Reading a nanobody interface with a GAF domain-containing protein

Target, a GAF domain-containing protein from Ancylobacter mangrovi (possibly a single domain of it): MKAAQDIGGRFDAVLSALLDGTAGSRTTLRIDLPEFGFHVNDVAGEARRPEEKSLRGETGIDQRAVETVKWLDRERRPLIQGDLSNTDVPAPQALIEIYGARAQMLAPIIVKDALQGWISVHYSKGARDWSAADTAALDEAVKSVQAIIAPYAGRL

Starting nanobody: QVQLVESGGGLVQAGGSLRLSCAASGFTFGIPVAYWYRQAPGKEREWVAAIMIGSGPTRYADSVKGRFTISRDNAKNTVYLQMNSLKPEDTAVYYCNVEANRGRGRLEKYWGQGTQVTVSA

Structure prediction before any mutation:
């Protein structure tokens, strides 16, 4: 279907707007949508500054085993982390050491009471004091993704 | 019964080269990422290099960039650190570190015992 082929591009567009709106380094969507071949171990969408390494196609980490993701699944609200070197919910070591993240925000995507996926905003230039405008931009990206996936949620 | 075994350390003159190996065994669910760290006497352990095992992206500490190369041989479950243009300040115990999938929603870190690298002036 043409609409199904375009869903990844729609995710990328949402993430590009989020990247610009937060002045972030990278934004990603991870989501289980089997109909489209999306599994959370790979990004379903990504936007990034040119200097940032891409996470697209990296599938080796069991993402649902990651402590920040377990936190999202338990708490069902955004995780706001201003300094990844000093946090009580550890981010993946590879995100810090290979992909250069120093701060991040995560927001859950909930479908039928399940953690279906999440959006991440990464910042690579140091610790970041995330503002209310930043968290509002993240909330708007969540709403946009929810609207995009709504026609397909009944098949989940 | 997981095991990481480092080898290849030793004494070398400044300007020389060494290749460290880290052989992994017993990791049923695979190792997505590996790291090298080092610790000089009286100093904190410091990160040196990292590699995503499947896809290959690498990153290096500024102090070793251009001189050290991390690589892997997935058929042998082995990660390497090629160290060129060695300097006395590279003298340290070098540690292999991995994050390994354990199944049942667990991702755990493992360390080798370390291998000594000594660079003489």
């Amino acid at each position: 279907m043409k609409a199904a082929q375009d869903i990844g591009g729609r995710f990328d567009a949402v993430l590009s707007a989020l990247l610009d709106g937060t002045a972030g380094s990278r934004t990603t969507l991870r989501i289980d949508l089997p109909e489209f071949g999306f599994h959370v171990n790979d990004v379903a969408g990504e936007a990034r500054r040119p200097e940032e390494k891409s996470l697209r196609g990296e599938t080796g980490i069991d993402q649902r085993a990651v402590e920040t993701v377990k936190w999202l699944d338990r708490e069902r609200r955004p995780l706001i982390q201003g300094d990844l070197s000093n946090t009580d919910v550890p981010a993946p070591q590879a995100l810090i050491e290979i992909y250069g993240a120093r701060a991040q925000m995560l927001a859950p995507i909930i479908v039928k009471d399940a953690l279906q996926g999440w959006i991440s905003v990464h910042y690579s230039k140091g610790a970041r004091d995330w503002s209310a405008a930043d968290t509002a931009a993240l909330d708007e990206a969540v709403k946009s993704v929810q609207a995009i996936i709504a026609p397909y949620a009944g098949r989940l | 019964q997981v095991q990481l075994v480092e080898s290849g350390g030793g004494l070398v003159q400044a300007g020389g080269s060494l290749r460290l190996s880290c052989a992994a065994s017993g990791f049923t669910f695979g190792i997505p990422v590996a790291y090298w760290y080092r610790q000089a006497p009286g100093k904190e352990r410091e990160w040196v290099a990292a590699i995503m095992i499947g896809s290959g992206p690498t990153r290096y500490a500024d102090s070793v960039k251009g001189r050290f190369t991390i690589s892997r041989d997935n058929a042998k479950n082995t990660v390497y650190l090629q160290m060129n243009s060695l300097k006395p300040e590279d003298t340290a115990v070098y540690y292999c570190n991995v994050e390994a999938n354990r199944g049942r929603g667990r991702l755990e870190k493992y360390w080798g015992q370390g291998t000594q690298v000594t660079v003489s002036a």

Residues are numbered sequentially along each chain, not by an antibody scheme. All structures and binding effects here are computed, and none has been measured.

The target's site combines a loop bearing Glu58, Gly60, Ile61 and Asp62 with helical stretches that include Arg64 to Lys70 and Gln93 to Tyr99. The nanobody meets it with all three binding loops (CDR1 to CDR3) and some framework. Every substitution is in the nanobody, and each variant is compared with the parent, the best design so far.

What does Val33Leu do in CDR1? Prediction: affinity falls. Valine only grazes target Ala94 and Ile98, and with leucine no reliable pose emerges, so the longer side chain may not fit. The starting design remains the parent.

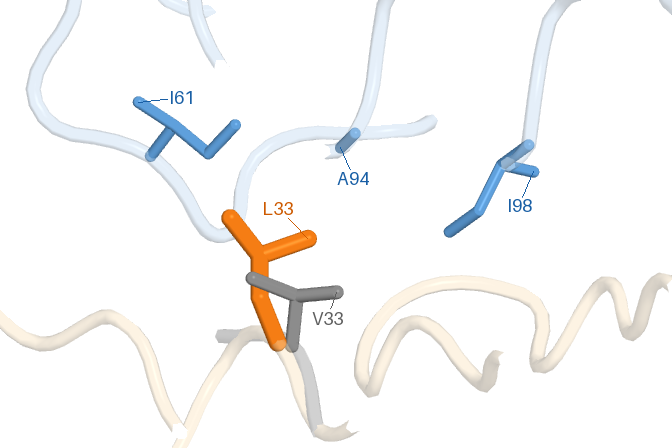
Val33Leu beside target Ile61, Ala94 and Ile98, with the old side chain gray, the new one orange and target residues blue. These views use one predicted model apiece and draw its polar contacts as dashes; a bond that most other predictions lack is treated as absent in the text.

What about Pro57Val in CDR2 with Gly105Tyr in CDR3? Prediction: the variant is far superior by the score and becomes the parent. Proline brushed target Ile98 and Tyr99, whereas valine rests against Lys53. Tyr105 packs on target Arg64 and trades a backbone hydrogen bond to Lys70 for one to Asp62, while nanobody Met52 loses target Ile61. The added packing plausibly helps, but neither substitution can be credited alone.

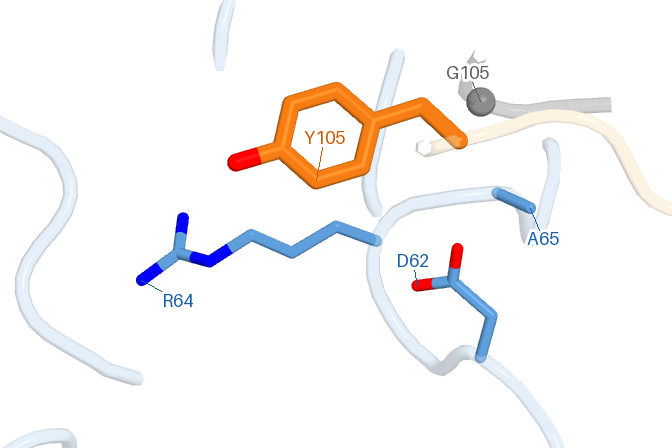
Gly105Tyr with target Asp62, Arg64 and Ala65.

How does Val57Lys fare alongside Arg104Lys in CDR3? Prediction: a weaker binder is expected, and the parent stays. Lys57 leaves target Lys53 for a salt bridge with Glu58, a hydrogen bond to the Ser54 backbone and packing on Tyr99. Position 104 skims target Asp62 either way. Extra contacts need not pay, perhaps because fixing a flexible, charged chain has a cost.

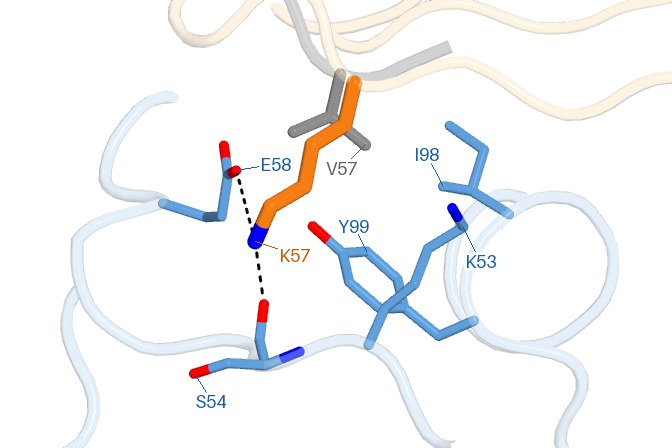
Val57Lys among target Lys53, Ser54, Glu58, Ile98 and Tyr99.

What follows from Ile51Ser in CDR2? Prediction: it is inferior by the score and is dropped. Both residues have only marginal contact with target Ile98, so the interface offers no explanation. Isoleucine may instead support the nanobody's own fold.

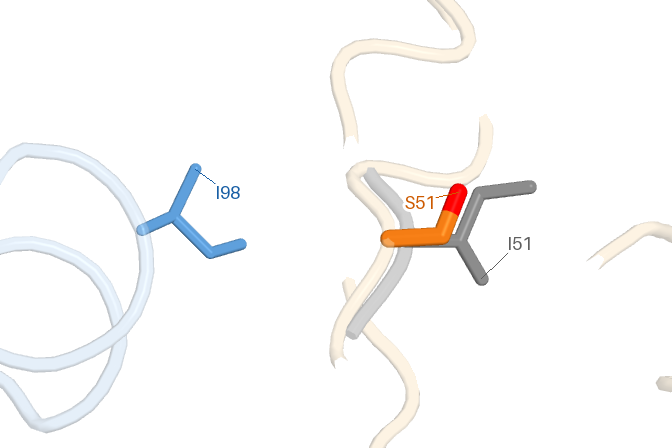
Ile51Ser near target Ile98.

What happens with Tyr35Ala in CDR1 and Leu107Ile in CDR3? Prediction: affinity is about level, and the parent is kept. Ala35 gives up tyrosine's packing on target Gln93 and Glu97 and its hydrogen bond to the Ala94 backbone. Ile107 packs on target Ala65, which leucine only brushed, and nanobody Val33 settles against Gln93 and Ala94. Nanobody Tyr37 switches its hydrogen bond from Gln93 to Glu97, and Lys109 loses its bond to Gln93. Gains and losses may cancel.

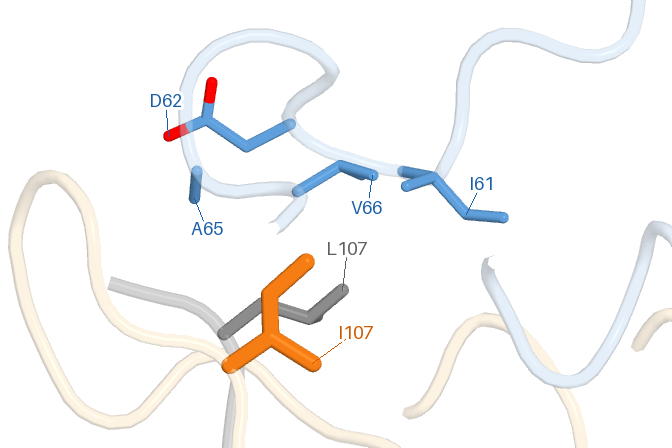
Leu107Ile with target Ile61, Asp62, Ala65 and Val66.

And if Leu107Ile is paired with Val57Met? Prediction: affinity drops, so neither is kept. Met57 still packs on target Lys53 and adds Tyr99, while Ile107 again meets Ala65. The contacts do not explain the loss, though both long side chains at 57 have appeared in inferior variants.

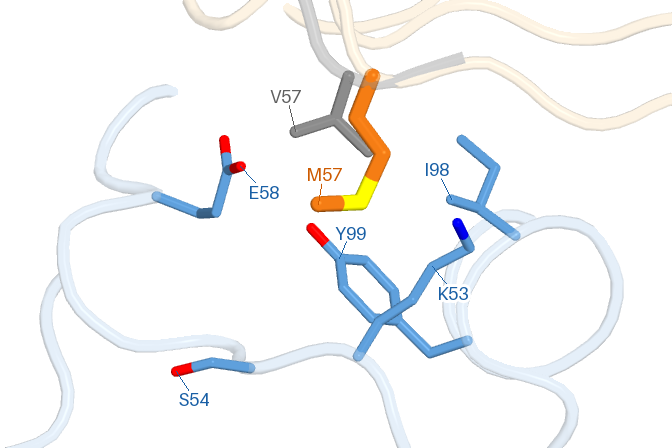
Val57Met among target Lys53, Ser54, Glu58, Ile98 and Tyr99.

How does CDR3 take Asn101Ser with Leu107Asp? Prediction: the variant is far inferior by the score and is discarded. No dependable pose is found. In the parent, Asn101 hydrogen-bonds to the backbone of target Gly60, and Leu107 lies near Ile61, Ala65 and Val66. Serine may be too short, and aspartate may be ill suited to that nonpolar patch.

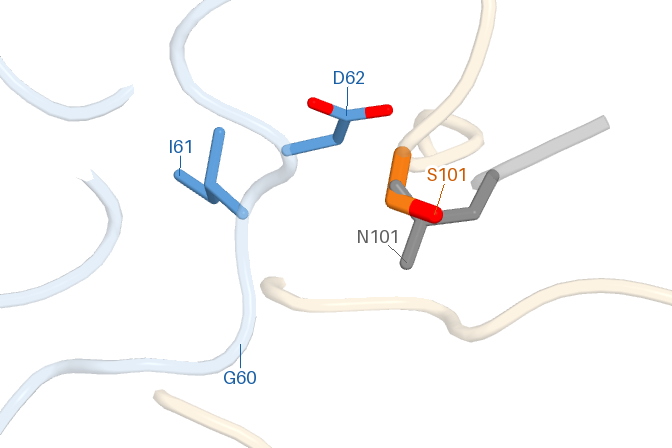
Asn101Ser laid onto the parent's pose, with target Gly60, Ile61 and Asp62.

What comes of Arg102Ser with Leu107Ile, both in CDR3? Prediction: this is expected to be a weaker binder, and the parent stands. Position 102 has no lasting target contact before or after, and Ile107 packs on Ala65. Nanobody Glu99 gains packing on target Gln93, but Met52 loses it on Glu58. These shifts point to no clear cause.

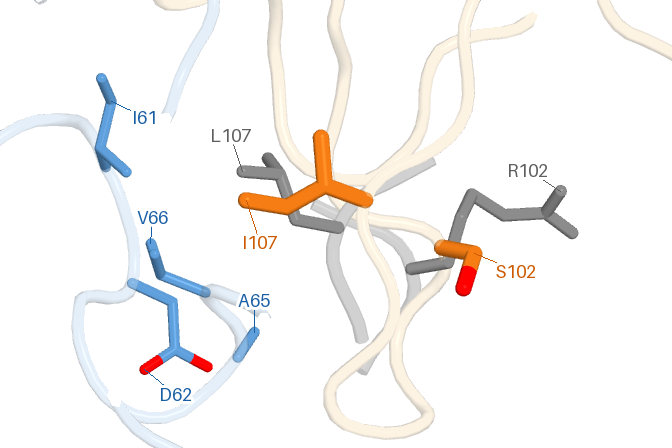
Leu107Ile and Arg102Ser, with target Ile61, Asp62, Ala65 and Val66.

What about Ser55Asn in CDR2 with Arg104Lys? Prediction: affinity falls, and the pair is set aside. Serine's hydrogen bond to target Glu58 gives way to a backbone bond and packing from asparagine, and nanobody Met52 regains target Ile61. Lys104 still only skims Asp62. The small hydroxyl may suit Glu58 better, but Arg104Lys, now in two inferior variants, could also be responsible.

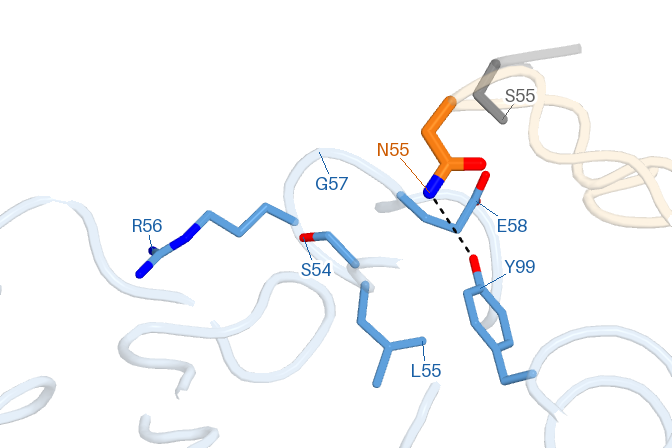
Ser55Asn beside target Ser54 to Glu58 and Tyr99.

What does Tyr35Gln do by itself? Prediction: affinity falls steeply, leaving the parent in place. There is no trustworthy pose to replace tyrosine's contacts with target Gln93, Ala94 and Glu97. Since alanine was tolerated alongside Leu107Ile, losing the ring is not the whole story. Glutamine may be awkward to bury while also obstructing the repacking that alanine allowed.

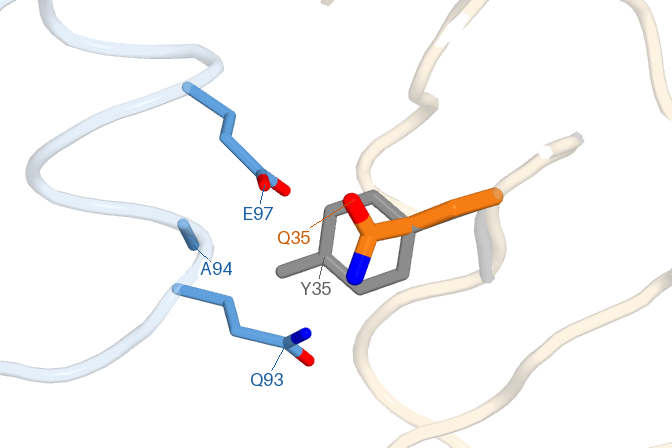
Tyr35Gln with target Gln93, Ala94 and Glu97.

How does Ala50Gly in CDR2 compare? Prediction: it is expected to be a much stronger binder and becomes the parent. Alanine packed on target Ile98, which glycine hardly reaches. However, nanobody Tyr35 now packs on Ile98, Tyr37 hydrogen-bonds to Glu97, and Glu99 packs on Gln93. Removing a methyl group seems to let the target helix seat better against its neighbours.

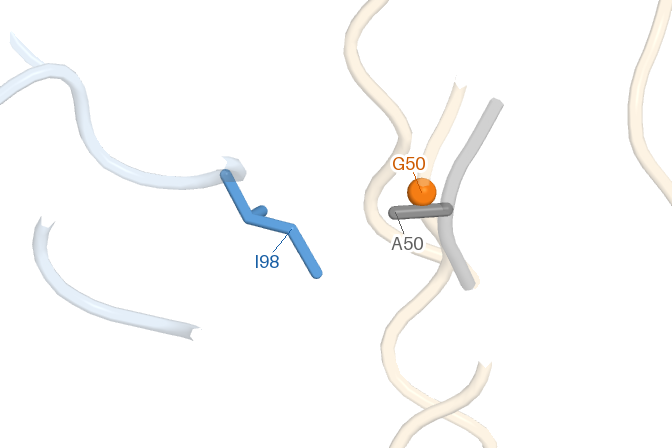
Ala50Gly next to target Ile98.

What about Ile51Val next door? Prediction: affinity is essentially unchanged, and the parent keeps isoleucine. Contact with target Ile98 stays marginal. Taken with the serine variant, this suggests that a branched, nonpolar residue serves a structural role here.

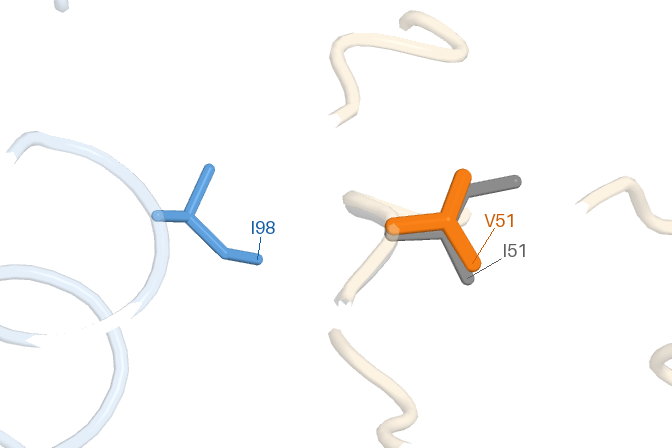
Ile51Val near target Ile98.

What is the effect of Asn101Val? Prediction: the variant is far inferior by the score and is not kept. Asparagine hydrogen-bonds to the backbone of target Gly60 and Asp62, while valine holds no stable contact. Nanobody Tyr105 also loses its backbone bond to Asp62, and a new one from Thr58 to target Lys53 does not compensate. An amide of the right length appears to anchor CDR3, which would fit the serine variant too.

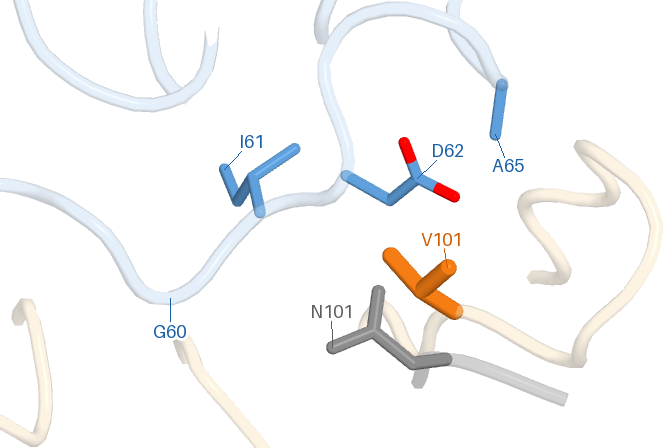
Asn101Val with target Gly60, Ile61, Asp62 and Ala65.

How do Tyr35Gly and the CDR2 substitution Arg59Tyr work together? Prediction: a much weaker binder is expected, so the parent stays. No convincing pose forms. In the parent, both residues pack on target Glu97 and Ile98, and they hydrogen-bond to the backbones of Ala94 and Glu97 respectively. The pair probably loosens the hold on this helix, though their shares cannot be separated.

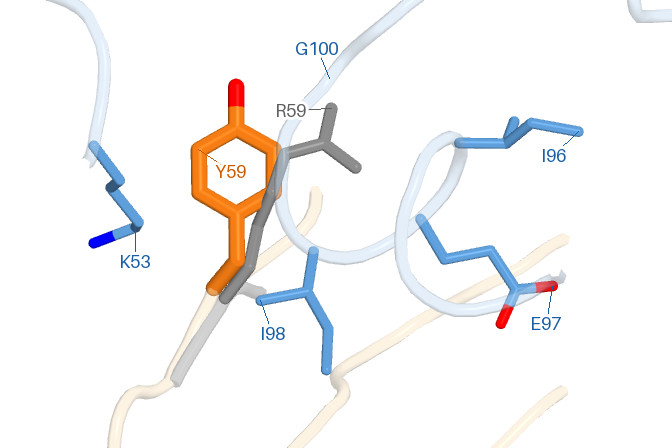
Arg59Tyr with target Lys53, Ile96, Glu97, Ile98 and Gly100.

What happens with Val33Ala and Leu107Phe? Prediction: affinity rises, and this variant becomes the parent. Phenylalanine packs on target Ile61, Ala65 and Val66, all of which leucine merely grazed, while Ala33 retains only a light touch on Ala94. Nanobody Glu99 gains a hydrogen bond to the Gln93 backbone, although the bonds from Tyr37 to Glu97 and Tyr105 to Asp62 go. The ring likely covers the nonpolar patch better, but the smaller residue at 33 may contribute.

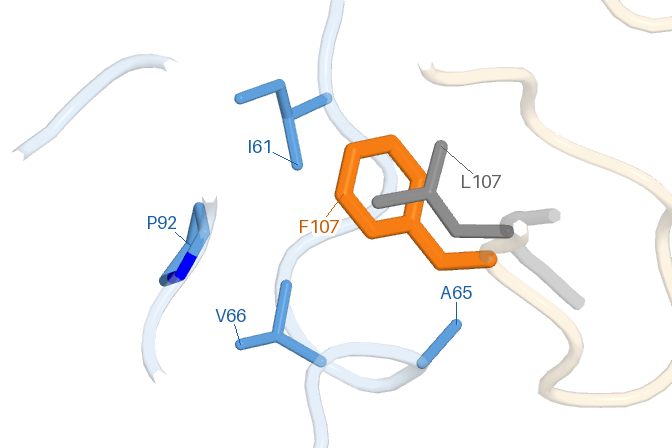
Leu107Phe with target Ile61, Ala65, Val66 and Pro92.

What if Val57Pro and Phe107Leu restore two starting residues? Prediction: the variant is inferior by the score, and the parent is retained. Proline packs on target Lys53 as valine did, but leucine keeps only Val66 of the three-residue patch. Nanobody Glu99 and Lys109 lose hydrogen bonds to the Ala94 backbone and to Gln93 respectively, while Tyr37 regains Glu97. This supports a role for the ring without isolating it.

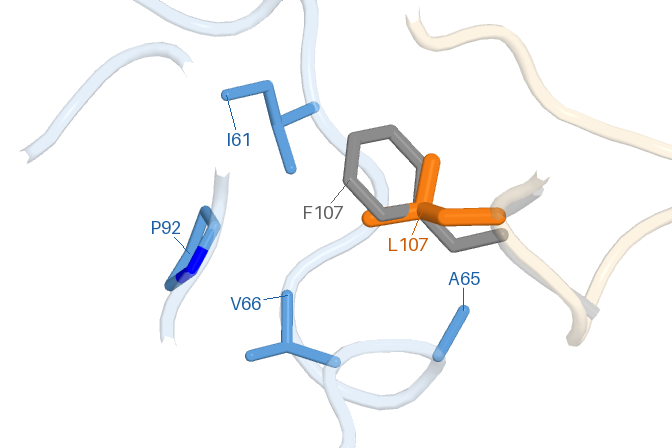
Phe107Leu with target Ile61, Ala65, Val66 and Pro92.

The best design carries Val33Ala, Ala50Gly, Pro57Val, Gly105Tyr and Leu107Phe. It has a confidently modelled interface and is expected to be a much stronger binder than the start.

Final nanobody: QVQLVESGGGLVQAGGSLRLSCAASGFTFGIPAAYWYRQAPGKEREWVAGIMIGSGVTRYADSVKGRFTISRDNAKNTVYLQMNSLKPEDTAVYYCNVEANRGRYRFEKYWGQGTQVTVSA

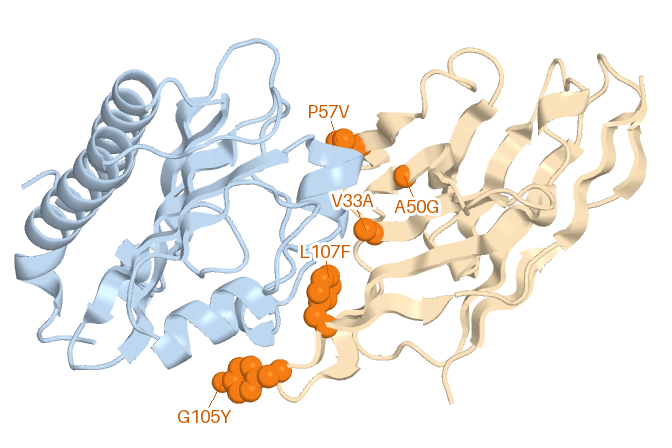
The final complex, with the target pale blue, the nanobody pale orange and side chains that differ from the start as orange spheres.

The predictions favor a binder that grips two regions. Against the target helix from Gln93 to Tyr99, they favor nanobody Tyr35 and Arg59 for packing and backbone hydrogen bonds, with glycine at 50 to leave room. Trp47 and Met52 add packing, and polar groups from Tyr37, Asn97, Glu99 and Lys109 surround target Gln93.

Across target Gly60 to Val66, they favor the amide of nanobody Asn101 against the backbone, and aromatic rings at 105 on Arg64 and at 107 on the nonpolar patch. Elsewhere, the best design keeps a small residue at 33, a branched nonpolar one at 51, serine at 55 facing target Glu58 and compact valine at 57 against Lys53.

The predictions argue against leucine at 33, glutamine at 35, serine at 51 and valine at 101. With less certainty, because the substitutions came in pairs, they also discourage long side chains at 57, a charge at 107 and replacing Tyr35 and Arg59 together.